Sequence Edits in a Minibinder Against a PBP Domain-Containing Protein from Bacteroidota

The surface covered by the binder is mostly helical and mixes two characters. Greasy and aromatic side chains form its middle, while basic and acidic residues lie among and around them, so a binder has to offer both nonpolar contact and well-placed charge. The target is a PBP domain-containing protein from Bacteroidota, and the sequence modeled may be one domain of it. The binder is a minibinder of 87 residues with three helices. Every complex described here is a computed model, and the effects on binding are predictions that no experiment has yet tested.

Target sequence: MNFRPHRFSACRKYLSVILLLSVGIIANAQETMITVISHTKGAPSEMKMAELRSVMKGERQRWSDGTKVHIALMKTTTPAGQSACQKVYNMSGDRVKRFWLELSFAGNADPPTFCNTAAELESFVLQNPGAIGITDNFSGNDGIKITEIDGQKSF

Starting binder sequence: SSEEEKAEELYEMLEIGLEILSESIKKSKDKENIKKGAKNFFKMLYAYSDEDTKEVLEYALDQFLSFLKKNGVDLTKEDLEEMVKQQ

Modelled complex:
Amino acid sequence: MNFRPHRFSACRKYLSVILLLSVGIIANAQETMITVISHTKGAPSEMKMAELRSVMKGERQRWSDGTKVHIALMKTTTPAGQSACQKVYNMSGDRVKRFWLELSFAGNADPPTFCNTAAELESFVLQNPGAIGITDNFSGNDGIKITEIDGQKSF
Amino acid sequence: SSEEEKAEELYEMLEIGLEILSESIKKSKDKENIKKGAKNFFKMLYAYSDEDTKEVLEYALDQFLSFLKKNGVDLTKEDLEEMVKQQ
């Protein structure tokens, strides 16, 4: 079975020109405020953005208390997921997916859990010591804390 | 947000993963390292999947195992399922 999608390199150039001229407003460029939440065990209550980026790229395997890091992300097609890709990864959603596929294949880190809803992400964080996630909707839970990033609860 | 959109994403990730695997096989004769990487790739697909994409994940498993077998890397369905249970 051939699993290669067709690559349409030549026929697309004229379509791209037309779209540029028409100023298509297809993408909803929405700046969604995001909040980093974490299980009460493992992650600190605050960190710098550089630290967050290192953690979210899988460069840190364990918290200082020895608890394993568990990453939760909203899927890259959601507003919160797109905001995390831009603000934390400095990548498009497609680039983040490829980044994690390559990193996981190499065995350098466990992949994140990708969630369809903020409720799913919150549930994952609550159930897993060492979990850290990025969400656009958090109303509070005793088992979960906000990890402030550069002194901000949302960004 | 639809089941079709979720499935399309998973198929795209499967395609990318098979490209990565194919490149790794070309560069290395270390079959055990290839198997480890293949396990980690499937773990990523599983982590991205949900109940709505269960059929796509099963298809990806079959394609993955078939590809590995054709390239002389013997990995069983049982091996991959065991990895998913270990969280």

In the starting model, helices 1 and 2 of the binder did most of the work. Binder Ile20, Leu21 and Ser24 lay against target Phe105, and binder Phe41 and Met44 reached target Leu101. Around this greasy center, binder Glu9 and Glu19 formed salt bridges with target Lys97 and Arg98, binder Lys43 paired with target Asp110, and binder Asp50 paired with target Lys75. Binder Tyr48 touched target Lys75, Lys97 and Phe114. This design was the first parent sequence.

The first variant carried Asn40Asp, in helix 2 of the binder, and scores below the parent sequence. Asn40 had hydrogen-bonded to the backbone of target Ser104. Asp40 kept a hydrogen bond to Ser104 and touched Pro111, but it also sat near the like-charged Asp110. Binder Lys43 lost its salt bridge with Asp110 while binder Lys36 gained one. Because the whole pose shifted, the contacts do not isolate a cause. The parent was unchanged.

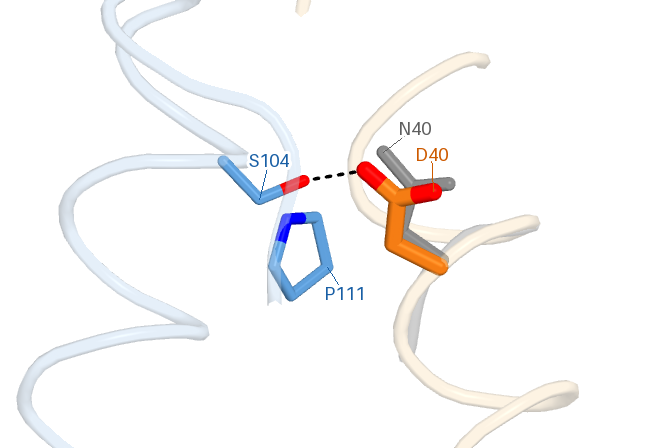
Close-up of Asn40Asp, with the old side chain in gray, the new one in orange and target residues Ser104 and Pro111 in blue. Only one of the repeated predictions is pictured each time, with dashes for its possible hydrogen bonds; the discussion ignores those that don't recur across predictions.

The next variant combined Asn40Met, Asp50Glu and Tyr59Arg, and the set is expected to hurt badly. Met40 still touched target Ser104 and reached Asp110, but the hydrogen bond was gone. Glu50 kept the salt bridge with target Lys75. In helix 3, Arg59 lost the contact that Tyr59 had made with target Phe3. Lost polar and aromatic contacts may both have contributed, and the variant cannot separate them. The parent stayed in place.

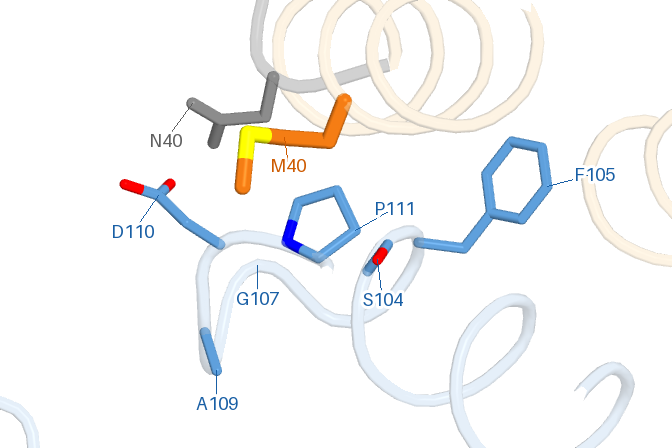
Close-up of Asn40Met, with target residues including Ser104, Phe105, Asp110 and Pro111.

Gln63Glu, a single edit in helix 3, is computed to be unfavorable in the starting background. Gln63 had made only marginal contact with target Phe3, and Glu63 made no lasting contact at all. So small a change at the edge of the interface does not explain the result, and the starting design was kept.

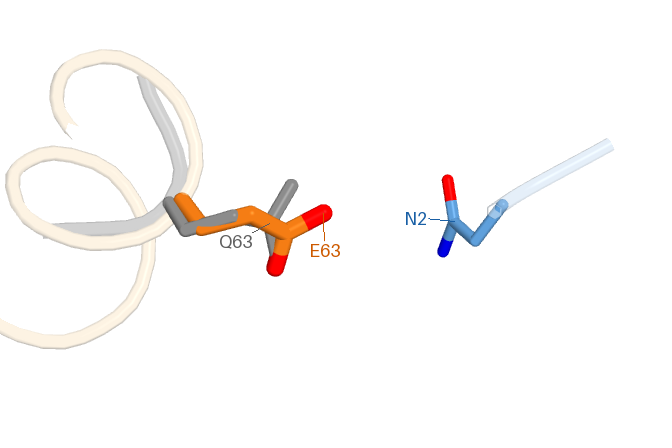
Close-up of Gln63Glu, with target residue Asn2.

Glu5Arg, Leu21Glu and Ala38Leu were then tried together, and this variant scores far below the parent sequence. Leu21, in helix 1, had rested against target Phe105, where a charged Glu would be a poor match for an aromatic ring. That is only a plausible contribution: the model did not place the edited binder dependably, so its new contacts cannot be read, and the edits were not tested apart. None was carried forward.

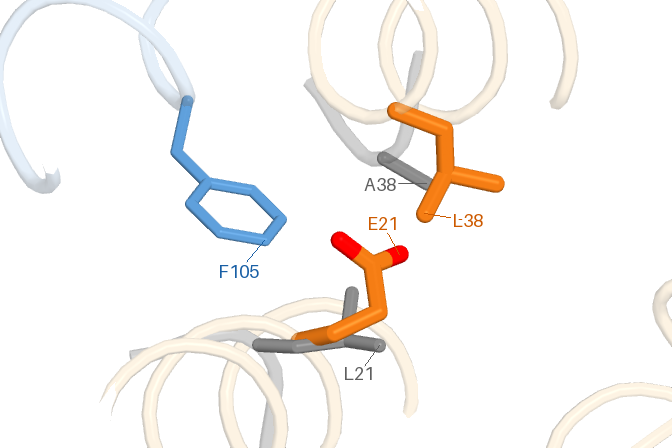
Close-up of Leu21Glu and Ala38Leu, with target residue Phe105.

Another triple variant carried Glu12Thr, Ile20Val and Lys29Tyr, and it scores above the parent sequence. In helix 1, Glu12 had lain near target Asp94, and the uncharged Thr12 removed that like-charge pairing, which may have helped. Val20 kept the nonpolar contact with target Leu101, Glu102 and Phe105 and added Arg98. Tyr29, in the loop between helices 1 and 2, made no lasting contact in this model. The pose shifted, and binder Asn33 gained a hydrogen bond to the backbone of target Ala106. The gain belongs to the set, and all three edits entered the new parent sequence.

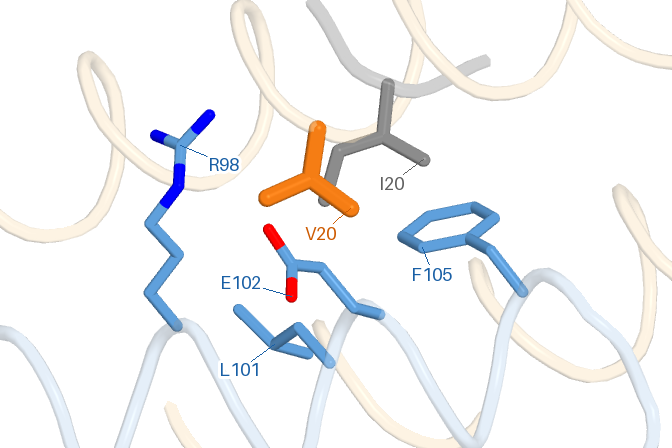
Close-up of Ile20Val, with target residues Arg98, Leu101, Glu102 and Phe105.

On that parent, Val20Glu and Ile34Leu were introduced together, and the pair is predicted to be strongly harmful. Glu20 retained contact with target Glu102 and Phe105 but lost Arg98 and Leu101, while Leu34 kept the same slight contact with Phe105 as Ile34. Putting a negative charge beside Glu102 in a largely nonpolar spot is a likely cost. The pose also moved, and binder Asn33 lost its hydrogen bond to Ala106. The parent was retained.

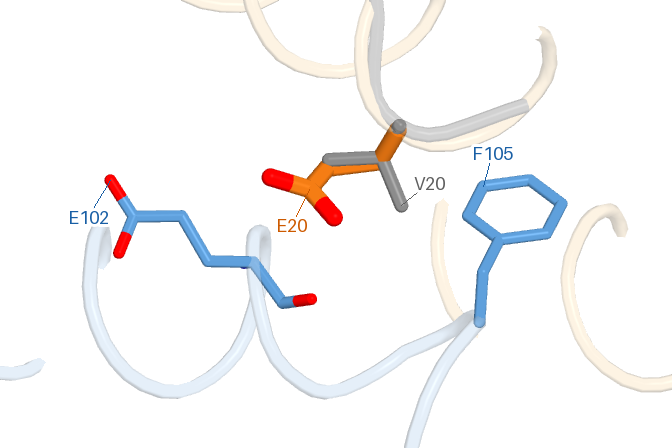
Close-up of Val20Glu, with target residues Glu102 and Phe105.

Glu9Gln, Glu23Asp and Gln87His made up the next variant, which is computed to be highly unfavorable. In helix 1, Glu9 had a salt bridge with target Lys97, and Gln9 replaced it with an uncharged hydrogen bond. Further along that helix, Glu23 had paired with target Arg98, a contact the shorter Asp23 did not keep. Residue 87 touched nothing before or after. Weakened charge pairing is a reasonable inference, though the shares of the edits remain unknown. The parent did not change.

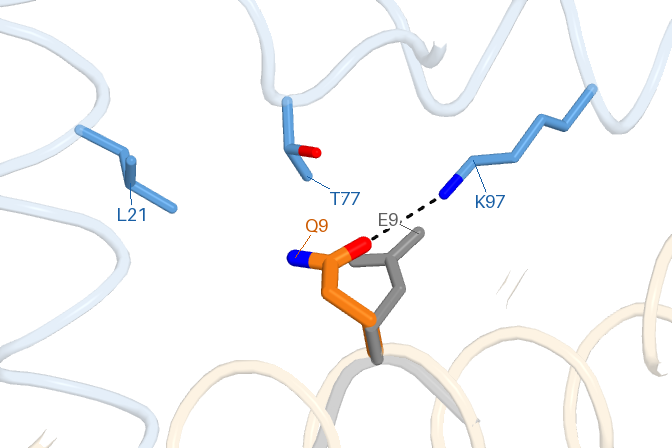
Close-up of Glu9Gln, with target residues Leu21, Thr77 and Lys97.

Ile16Trp, made alone in helix 1, is expected to hurt severely. Ile16 had touched target Asp94 and Arg98. Trp16 covered both and also reached Lys97 and Leu101, yet binder Val20 lost Arg98 and binder Asn33 lost its contacts with Ala106. The large ring system may have gained its own contacts at its neighbors' expense. Ile16 was kept.

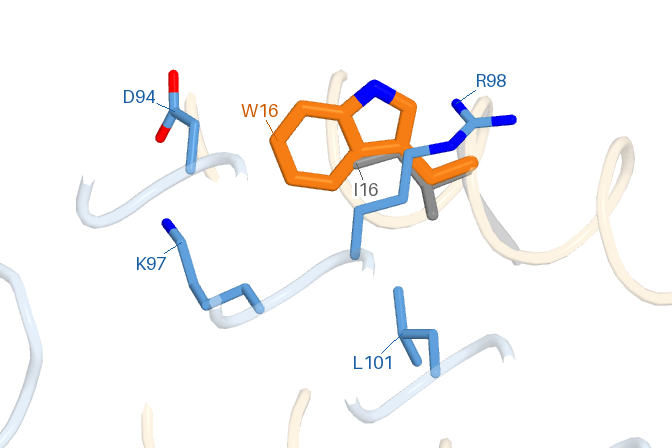
Close-up of Ile16Trp, with target residues Asp94, Lys97, Arg98 and Leu101.

A variant with Ser24Tyr in helix 1 and Gly37Ala in helix 2 scores far below the parent sequence. Tyr24 made no more than the slight contact with target Phe105 that Ser24 had made, whereas Ala37 rested more firmly on it. The pose shifted, and the hydrogen bond from binder Asn33 to Ala106 disappeared. Added bulk near Phe105 may have disturbed the fit, but the two edits cannot be judged separately. Neither was kept.

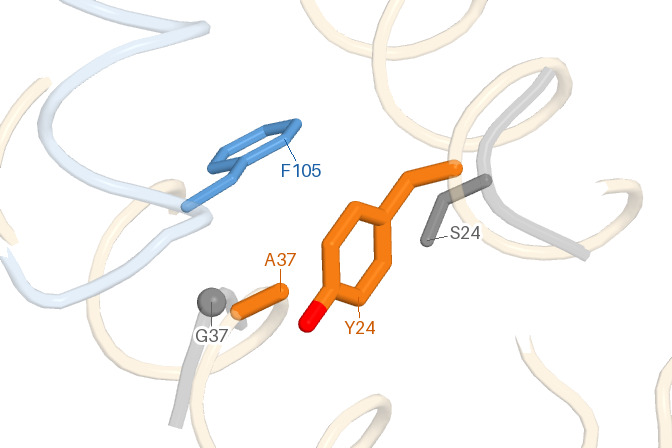
Close-up of Ser24Tyr and Gly37Ala, with target residue Phe105.

Glu9Ser tested position 9 by itself and is predicted to be very harmful. The salt bridge between binder Glu9 and target Lys97 gave way to a hydrogen bond from Ser9, and contact with target Thr77 was lost. Removing the negative charge opposite Lys97 probably accounts for part of the loss, even though it also relieved the crowding of like charge near Asp94. Glu9 remained in the parent.

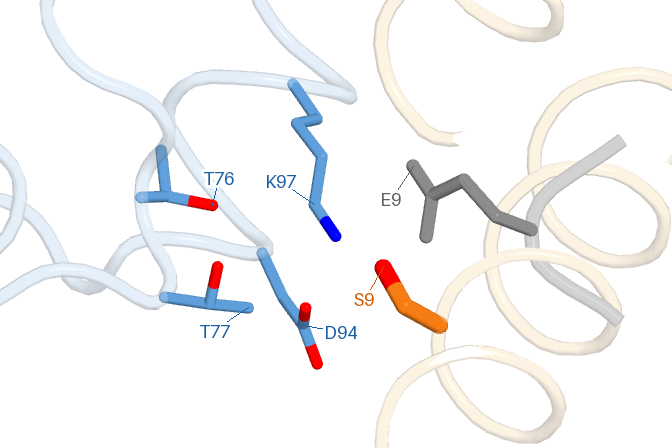
Close-up of Glu9Ser, with target residues Thr76, Thr77, Asp94 and Lys97.

Glu19Gln, Leu21Thr and Tyr48Arg were combined next, and the variant is computed to be deeply unfavorable. In the parent, Glu19 paired with target Arg98, Leu21 touched Phe105, and Tyr48 lay against Lys75, Lys97 and Phe114 while hydrogen-bonding to Thr76. Placing Arg48 near two lysines suggests charge repulsion, but the edited complex was not modeled reliably and the edits came as a group. The parent was left as it was.

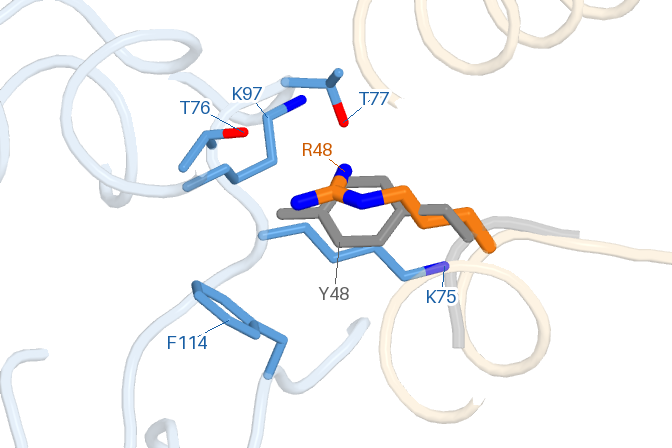
Close-up of Tyr48Arg, with target residues Lys75, Thr76, Thr77, Lys97 and Phe114.

Gln63Glu was tested again, now on the improved parent, and here it scores above the parent sequence. Neither side chain made lasting contact with the target. The one recorded gain was elsewhere, where binder Met13 came to rest on target Lys97. The contacts do not explain why the same edit fared differently in the two backgrounds. Glu63 was carried forward.

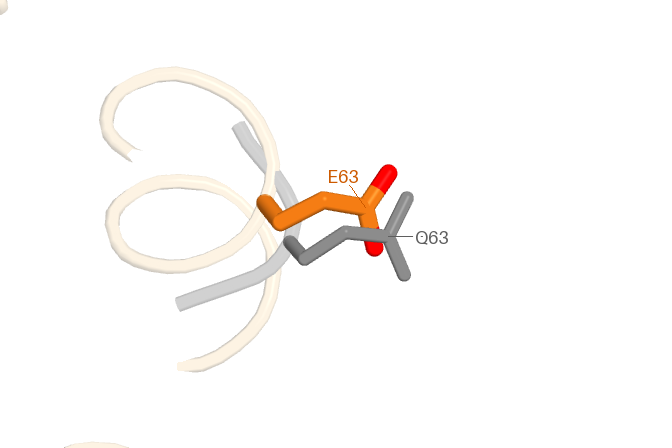
Close-up of Gln63Glu, with no target residue near enough to be drawn.

Glu19Asp, a single edit in helix 1, is expected to make little difference. Both side chains formed a salt bridge with target Arg98, so the preserved negative charge probably explains the tolerance. With no clear gain, Glu19 stayed.

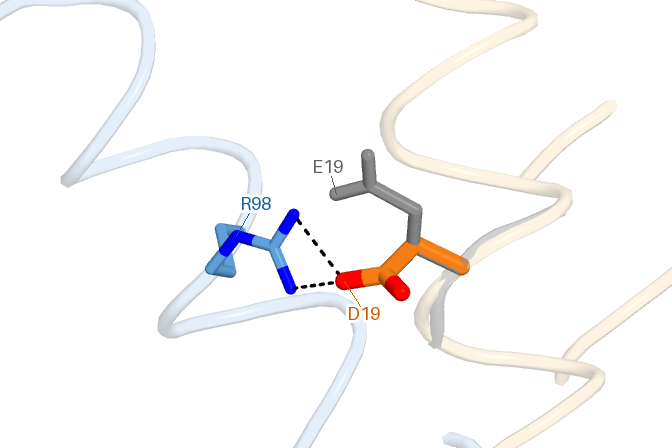
Close-up of Glu19Asp, with target residue Arg98.

Met13Ile and Asn40Asp were then paired, and the variant is computed to be favorable. Ile13, in helix 1, kept the contact with target Lys97 that Met13 had made. Asp40 kept its hydrogen bond to Ser104 and touched Ser104 and Pro111, again close to the like-charged Asp110. Asn40Asp had scored lower alone in the starting background, so its effect may depend on its surroundings, and the credit cannot be divided here. Both edits joined the parent sequence.

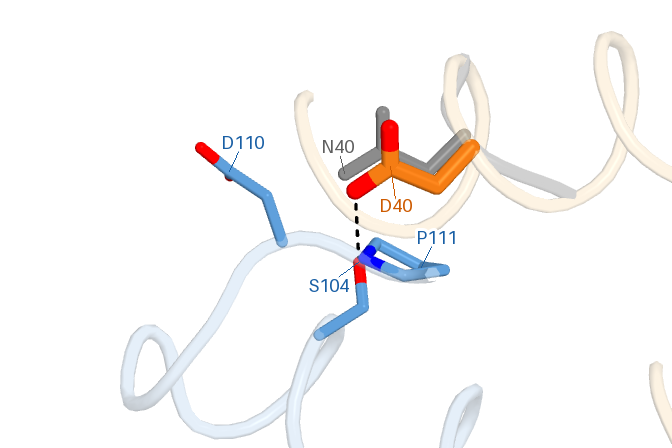
Close-up of Asn40Asp, with target residues Ser104, Asp110 and Pro111.

Ile16Trp returned alongside Ile34Met and Tyr59Val, and this set scores far below the parent sequence. Trp16 again added Lys97 to the contacts with Asp94 and Arg98, while binder Ser24 lost Phe105 and binder Asn33 lost Gly107. Met34 still touched Phe105, and residue 59 had no lasting contact either way. The result agrees with the earlier inference that Trp16 is too bulky, without proving it. The parent was kept.

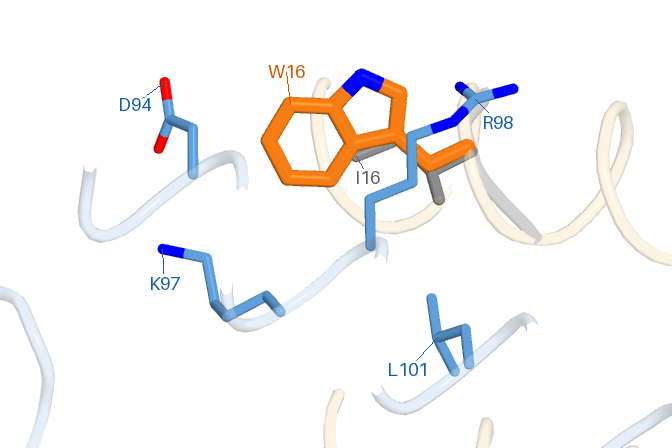
Close-up of Ile16Trp, with target residues Asp94, Lys97, Arg98 and Leu101.

Glu23Asn, in helix 1, is predicted to be harmless, with no clear benefit. In this parent, Glu23 no longer paired with Arg98 and merely sat near the like-charged Glu102. Asn23 made no lasting contact, so little appears to have been at stake. The edit was not adopted.

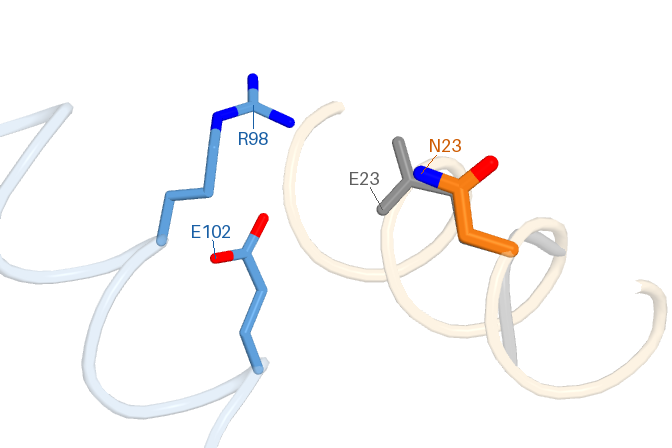
Close-up of Glu23Asn, with target residues Arg98 and Glu102.

Glu15Ala, also in helix 1, scores level with the parent sequence. Glu15 had only grazed target Phe3, and Ala15 did not reach the target, which fits a position of little weight. Glu15 stayed.

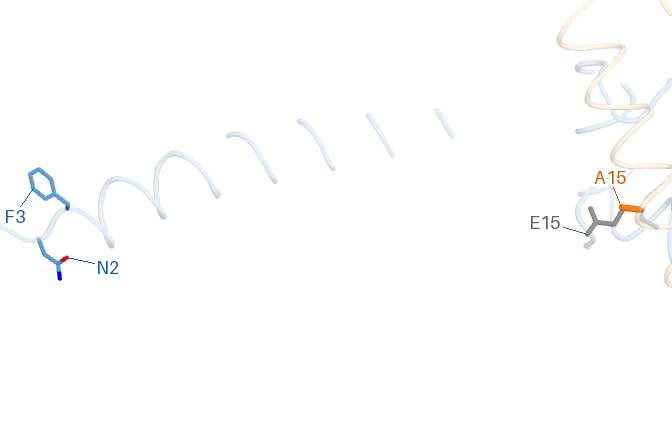
Close-up of Glu15Ala, with target residues Asn2 and Phe3.

Ser1Gln and Glu19Asp, tried together, are computed to leave binding about unchanged. Gln1 made slight contact with target Thr77, and Asp19 preserved the salt bridge with Arg98, although binder Phe64 lost its contact with Phe105. Retained charge at position 19 again fits the neutral outcome. The parent was not replaced.

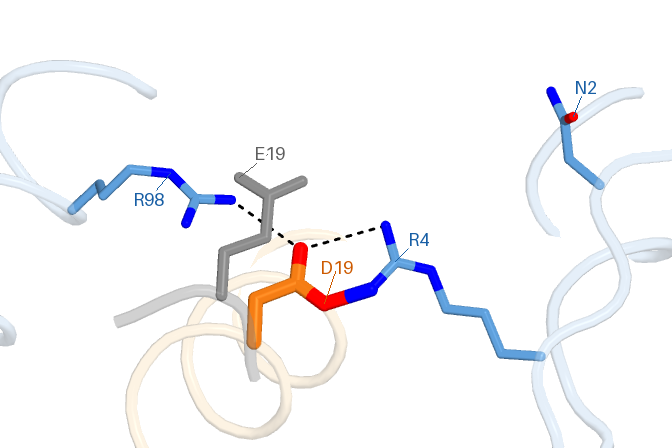
Close-up of Glu19Asp, with target residues Asn2, Arg4 and Arg98.

The best design overall was therefore the variant that brought in Met13Ile and Asn40Asp, which also carried Glu12Thr, Ile20Val, Lys29Tyr and Gln63Glu. It is predicted to bind far better than the starting design, and its interface is modeled with confidence. In this model Tyr29 does touch target Phe105 and Ala106.

Final binder sequence: SSEEEKAEELYTILEIGLEVLSESIKKSYDKENIKKGAKDFFKMLYAYSDEDTKEVLEYALDEFLSFLKKNGVDLTKEDLEEMVKQQ

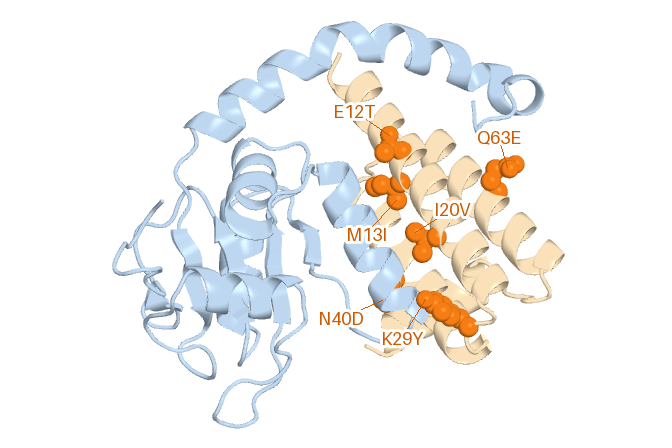
The whole final complex, with the target in pale blue, the binder in pale orange and the side chains that differ from the start as orange spheres.

Taken together, the predictions favor a binder that sets nonpolar side chains against target Leu101 and Phe105 and negative ones opposite the basic residues beside them. Position 9 calls for Glu, facing Lys97: Ser was strongly unfavorable alone, and Gln was so within a group. Position 19 needs a negative charge for Arg98, and Asp served about as well as Glu. Position 16 favors the modest bulk of Ile over Trp. Position 20 suits a compact nonpolar side chain such as Val, while Glu there came with a large predicted loss, though alongside another edit. Leu21 and Tyr48 are probably best left nonpolar and aromatic, respectively, although their replacements were tested only in groups. Positions 15 and 23 appear to leave room for change, since Ala15 and Asn23 were each neutral. Asp40 and Glu63 were favorable only in later backgrounds, Asp40 only together with Ile13, so both are better retested in context than treated as rules. The main things to avoid are losing the negative charge opposite Lys97, placing charge in the nonpolar center, and forcing a large aromatic ring into position 16.